Redesigning a minibinder against the PA domain of SBT4.12

The starting design is a 93-residue helical minibinder that rests its fourth and fifth helices against the PA domain of the Arabidopsis thaliana subtilisin-like protease SBT4.12.

Target: KYPLVYGKSAASSACDAKTAALCAPACLNKSRVKGKILVCGGPSGYKIAKSVGAIAIIDKSPRPDVAFTHHLPASGLKAKDFKSL

Starting design: SKKREKLLKSPAFKKYIKALNKLIEEDPKLLPIVEKKVEAGGTFDQVAAAIVNRVLSLIDKEKDKDKKRELRKKFDEFNDRVADVQILIDELN

Predicted structure:
Amino acid sequence: KYPLVYGKSAASSACDAKTAALCAPACLNKSRVKGKILVCGGPSGYKIAKSVGAIAIIDKSPRPDVAFTHHLPASGLKAKDFKSL
Amino acid sequence: SKKREKLLKSPAFKKYIKALNKLIEEDPKLLPIVEKKVEAGGTFDQVAAAIVNRVLSLIDKEKDKDKKRELRKKFDEFNDRVADVQILIDELN
């Protein structure tokens, strides 16, 4: 129900899409990420989500997981729950 | 300013510098890149972006799997420290 944004689609002007796809926090345009579920191609988590204003992060690393920055429990949802995304 | 002084003395910023220095050990050419961005008045994010752009390029070029893995670990650690500083900057503002 929350909108998704891929890191590569939210690149700041200082970075190309490849670096932003890994969700390096200095490479994300916070206005494009705020209030959305951020999808990252590399290891990412709660701290990066919080720093850029994402409500949650889906990490496409070898251990896919969803980290929420609001009052939703981090362990309540898994990446498999979002496979249709 | 007092906000800038508080940031520079913070544990988060000290850990960021430590993580950056580990990257500079891997690639000494990072140092003049950082110095140039700071001298040009770059924001924290602009300086950090220049660092991660170069380090990712180095990771992509690295052919030794063990060295690539170690460089990637330092890259990931650096990004966590950048996020920590970003959170502190937001709290101070």
């Amino acid at each position: 129900k929350y909108p998704l944004v891929y890191g590569k689609s939210a690149a700041s002007s200082a970075c190309d899409a490849k670096t932003a796809a890994l969700c390096a926090p200095a490479c994300l345009n916070k206005s494009r990420v705020k209030g959305k579920i951020l999808v990252c191609g590399g290891p990412s988590g709660y701290k990066i989500a919080k720093s850029v204003g994402a409500i949650a992060i889906i990490d496409k690393s070898p251990r896919p997981d969803v980290a929420f920055t609001h009052h939703l429990p981090a362990s309540g949802l898994k990446a498999k729950d979002f496979k249709s995304l | 300013s007092k906000k800038r002084e508080k940031l520079l003395k913070s544990p988060a910023f000290k850990k960021y510098i430590k993580a950056l220095n580990k990257l500079i050990e891997e690639d000494p050419k990072l140092l003049p890149i950082v110095e140039k961005k700071v001298e040009a008045g770059g924001t924290f994010d602009q300086v950090a972006a220049a660092i991660v752009n170069r380090v990712l390029s180095l990771i992509d070029k690295e052919k030794d799997k063990d060295k690539k893995r170690e460089l990637r670990k330092k890259f990931d650690e650096f990004n966590d420290r950048v996020a920590d500083v970003q959170i502190l900057i937001d709290e101070l503002n």

On helix 4, N53 hydrogen-bonds to target A14 and T19, and L56 lies against target L22. Helix 5 covers target P25. Binder D60, D84 and D90 form salt bridges with target K18, K47 and K30, respectively. All structures and changes in binding here are computed, not measured. Each step edits the parent, the best design so far, and edits always name binder residues.

Step 1 is I17L/D45E/K74R/D76Y. D45 grazes target A26 and D76 grazes target P43, while the other two make no lasting contact. Predicted binding is stronger, and this becomes the parent. Y76, on helix 5, now rests on target P43. Aromatic rings pair well with proline, which may explain the gain, though no edit is isolated.

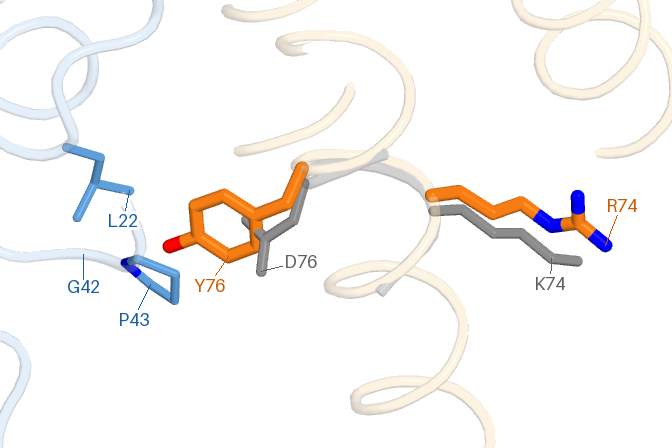
D76Y and K74R beside target L22, G42 and P43, with old side chains gray, new ones orange and target residues blue. Only one of the repeated predictions is pictured each time, with dashes for its possible hydrogen bonds; the text goes by what most predictions agree on, which may be fewer bonds.

Step 2, N53Q/N79Q/A83I/Q86D, alters the hydrogen-bonding N53 and helix 5 residues that meet target A24, P25, K47 and S51. Predicted affinity decreases, so the parent stays. The variant cannot be placed reliably, leaving the cause open.

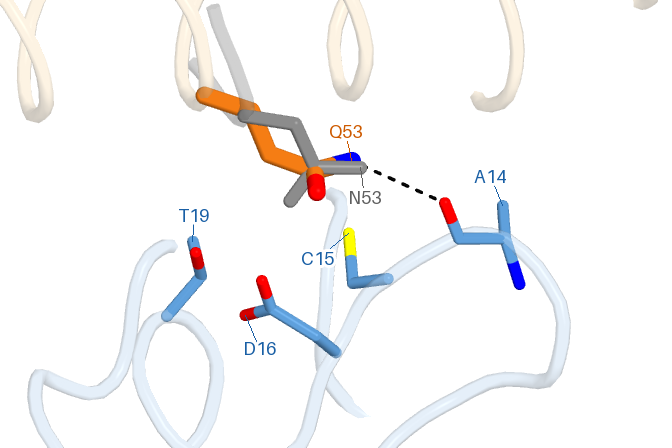
N53Q beside target A14, C15, D16 and T19.

Step 3 makes K29E/V52I/N53Q/A83V. V52 and N53 meet target T19, A83 meets target K47, and K29 has no partner. The set is expected to hurt and is dropped. I52 and V83 reach target P25, and Q53 bonds to the target backbone but no longer to T19. Binder L56, F75 and N79 lose contacts, suggesting that added bulk disturbs the fit.

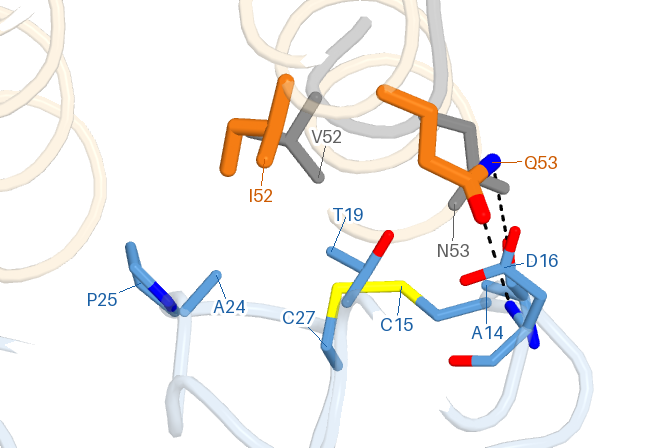
N53Q and V52I near target A14, D16, T19 and P25.

In step 4, E26F/E45L/N53Q/F75Y, N53 changes alongside F75, which touches target L22, E45, which skims target A26 and K30, and the unengaged E26. The modelled interaction gets weaker, and the parent stands. Q53 again lacks the bond to target T19, Y75 leaves target L22, and the salt bridge to target K18 disappears. Any of these losses could contribute.

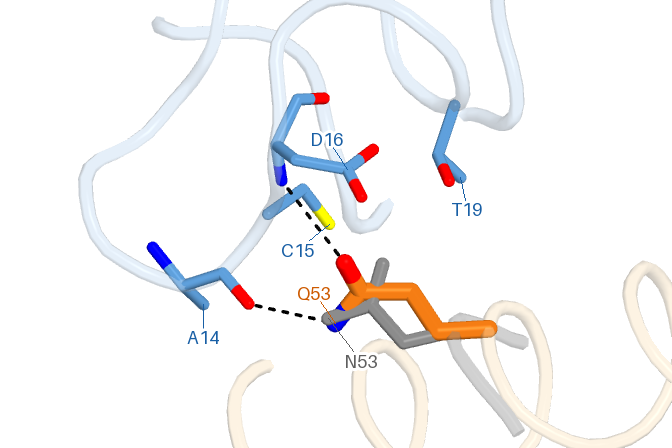
N53Q with target A14 to D16 and T19.

Step 5 is G42A/V52A/D80E. Loop residue G42 has no steady partner, V52 touches target T19, and D80 touches target K47. Predicted affinity increases, and the edits carry forward. The binder shifts: A52 and E80 make only light contact, the A42 backbone bonds to target S84, and F13 on helix 2 settles against target A79, F82 and L85. This added hydrophobic contact probably outweighs what is given up.

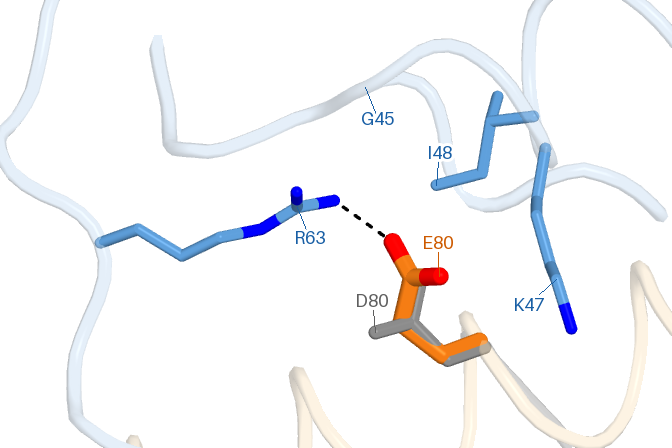
D80E near target G45, K47 and I48, with the old binder laid onto the new pose.

Step 6 tries L17Y/V38Y/N79M. In this parent, L17 on helix 2 and V38 on helix 3 both meet target F82, while N79 lies on target A24 and P25. Predicted binding is far weaker, and the edits are discarded. No dependable pose emerges; the tyrosines may be too large to fit around target F82.

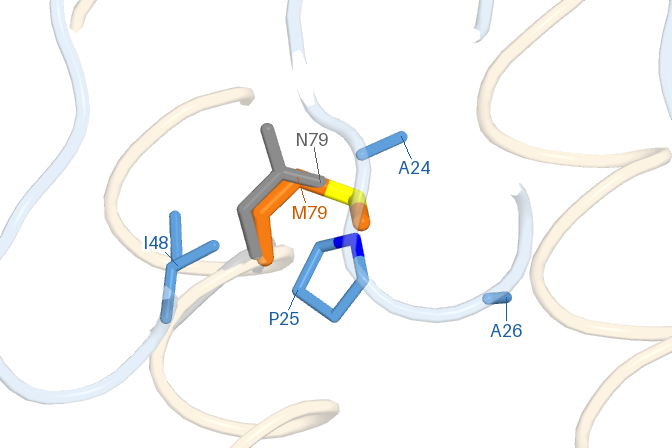
N79M near target A24 and P25, with the old binder overlaid on the new pose.

Step 7 brings E39D/A49W/I87Q. A49 sits against target A26, I87 against target K50 and S51, and E39 is free. The set is predicted to weaken binding greatly and is dropped. The model finds no convincing placement, perhaps because tryptophan cannot fit where a methyl group sat.

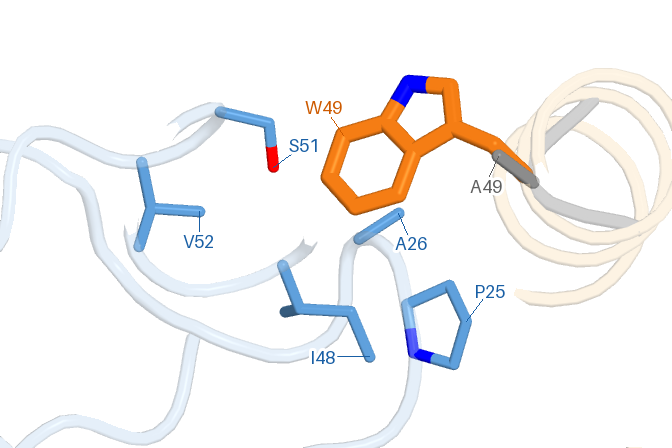
A49W near target P25, A26 and S51, with the old binder superposed on the new pose.

Step 8 is R4Q/N21M/L56D/A83Y. R4 and N21 bond to the target backbone at K83 and L77, respectively. L56 covers target K18, T19 and L22, and A83 nestles among target P25, K47 and I48. Predicted affinity decreases sharply, so the parent remains. The pose is uncertain, but burying a charge at binder position 56 or crowding position 83 could each be costly.

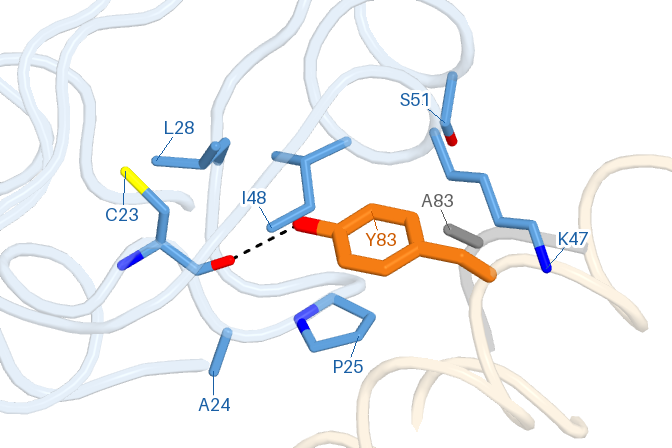
A83Y among target P25, K47 and I48.

Step 9, N21S/N53M/I87Q, replaces both backbone-binding asparagines and the isoleucine on target K50 and S51. The modelled interaction gets weaker, and the variant is set aside. M53 keeps contact without hydrogen bonds, S21 and Q87 disengage, and the binder shifts, taking F13 off its hydrophobic patch. The cost is probably shared among these losses.

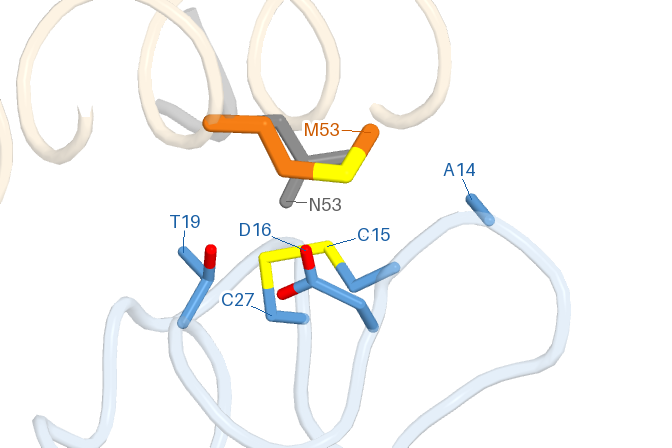
N53M beside target C15, D16 and T19.

Step 10 combines N21T/V34Q/A49W. N21 and V34 meet target L77, V34 also meets target F82, and A49 faces target A26. This is expected to hurt badly and is not kept. No reliable pose results. A second large loss with A49W makes its bulk suspect, although a polar Q34 could also matter.

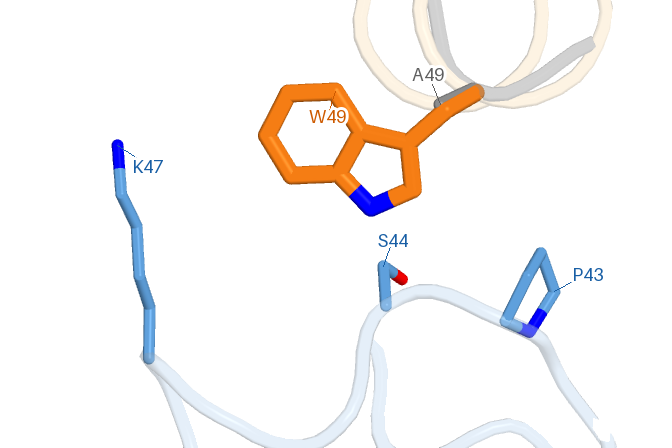
A49W near target P43, S44 and K47, with the old binder laid onto the new pose.

Step 11, A42G/A52V/Q86R, reverts A42, bonded to target S84, and the lightly engaged A52, and replaces Q86, bonded to target S51. Predicted binding is weaker, so the parent holds. G42 and R86 lose those bonds, and R86 sits near target K30, where like charges probably repel. V52 touches target A24, but its own effect cannot be separated out.

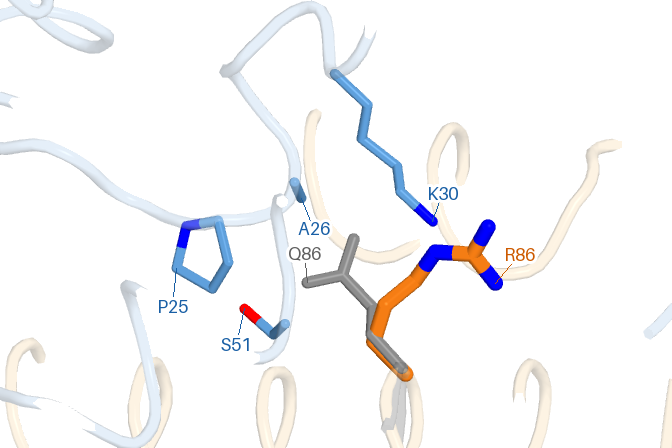
Q86R near target P25, K30 and S51.

Step 12 makes R4M/E45V/N53F. R4 meets target K83 and L85, E45 brushes target A26, and N53 bonds to target A14, D16 and T19. The modelled interaction gets much weaker, and the edits are dropped. There is no trustworthy pose to inspect, but phenylalanine cannot supply asparagine's side-chain hydrogen bonds, a likely cost.

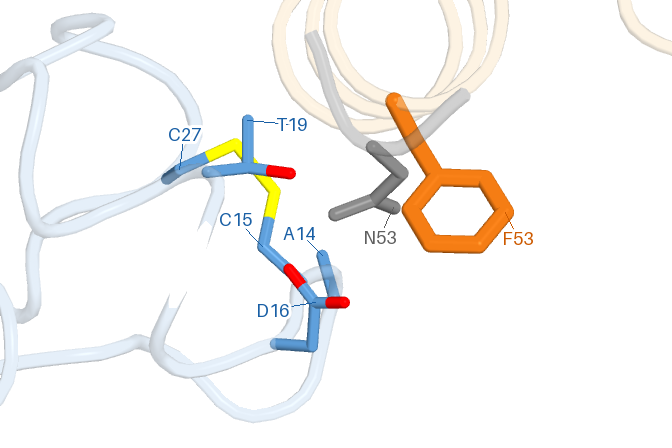
N53F beside target A14, D16 and T19.

Step 13 is E45K/V82T/Q86R, at residues lying around target P25 and A26. Predicted affinity decreases steeply, and the parent stays. The binder's placement is unresolved; added positive charge plausibly suits this lysine-rich surface poorly.

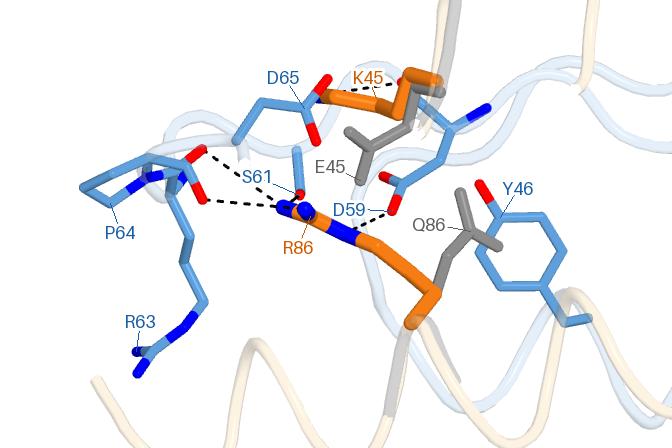
Q86R and E45K with target Y46, D59 and R63, the old binder overlaid on the new pose.

Step 14 tries L31R/E39A/E77D. L31 on helix 3 touches target L77, binder E77 grazes target V66, and E39 is free. The set is predicted to strengthen binding and becomes the parent. R31 keeps the contact with target L77 and adds a hydrogen bond to the backbone of target S75. Since A39 and D77 have no steady partners, the arginine is the likeliest contributor.

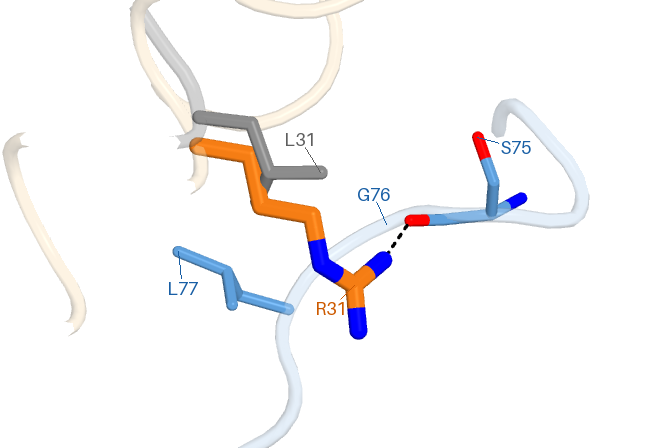
L31R beside target S75, G76 and L77.

Step 15 is R4F/R31Y/Q86L/D90Q. Both arginines bond to target backbone, Q86 touches target P25, and D90 pairs with target K30. Predicted binding is about the same, and the parent is retained. In a shifted pose, F4 and Y31 disengage, L86 and Q90 meet target S51, and binder E45 takes over the salt bridge. Gains and losses seem to cancel.

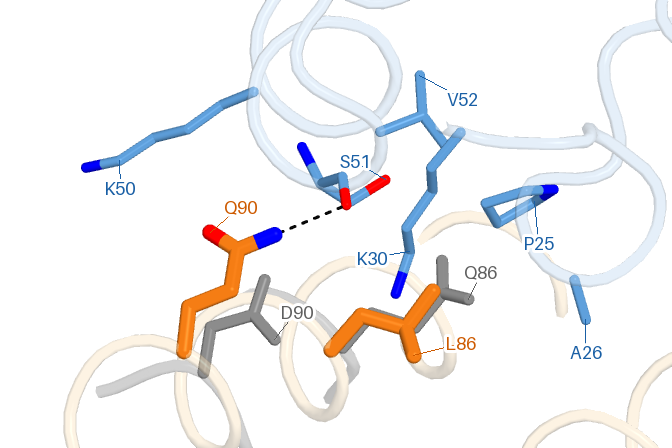
Q86L and D90Q near target P25, K30 and S51.

In step 16, P32D/T43S/V82T, P32 has no partner, T43 skims target L85, and V82 rests on target P25. Predicted affinity is essentially unchanged, so the parent stays. T82, similar in shape to valine, keeps its contact. This suggests that the loss in step 13 came mainly from the positive charges.

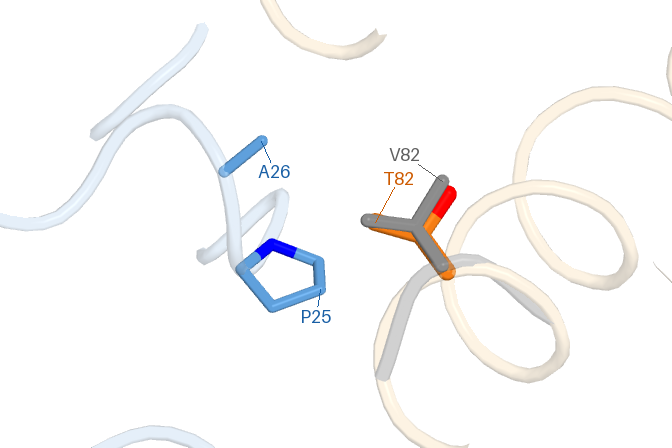
V82T beside target P25 and A26.

Step 17 makes I24V/V34Y/N53E/V82F. I24 and V34 touch target L77, N53 holds the target loop at A14 to D16, and V82 meets target P25. Predicted binding is far weaker, and the edits are discarded. Without a credible pose, crowding by the rings and disrupted hydrogen bonding remain only possible causes.

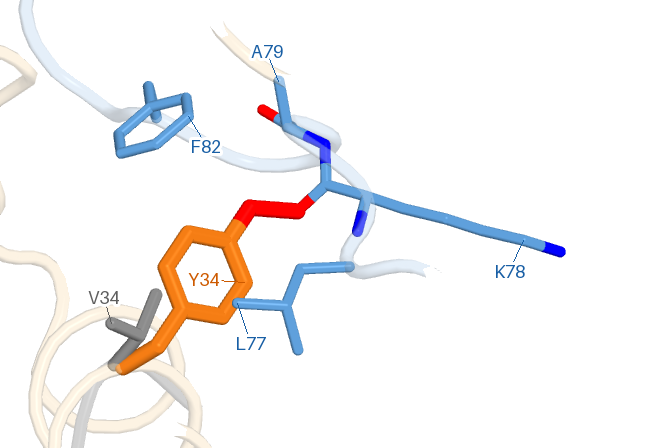
V34Y near target L77 and F82, with the old binder superposed on the new pose.

The best design overall comes from step 14 and carries I17L/L31R/E39A/G42A/D45E/V52A/K74R/D76Y/E77D/D80E. Its predicted binding is far stronger than the starting design's, though its modelled interface is only moderately confident.

Final design: SKKREKLLKSPAFKKYLKALNKLIEEDPKLRPIVEKKVAAGATFEQVAAAIANRVLSLIDKEKDKDKKRELRKRFYDFNERVADVQILIDELN

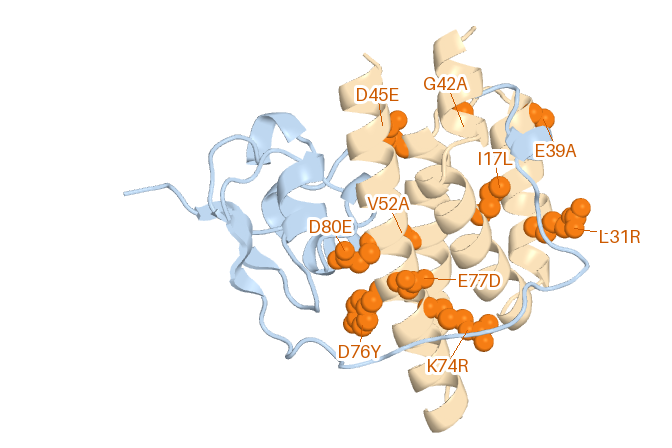
The final complex, with the target pale blue, the binder pale orange and side chains that differ from the start as orange spheres.

The predictions favor a binder that covers two areas of this target. Around target L77, F82 and L85, they favor hydrophobic side chains such as binder F13, L17, V34 and V38, bordered by N21 and R31 bonding to target backbone. Around target T19, L22 and P25, they favor asparagine at binder position 53, hydrophobic L56 and F75, alanine at 49, 52 and 83, a valine-sized residue at 82 and isoleucine at 87. At the edges, binder Y76 covers target P43, and acidic residues meet target K18, K30 and K47.

Because edits came in groups, these preferences are inferences, and binder positions 4, 31, 86 and 90 tolerate at least one joint replacement. The predictions argue against replacing N21 or N53, enlarging the close-fitting small residues, putting polar groups into hydrophobic contacts, and bringing positive charge near target K30.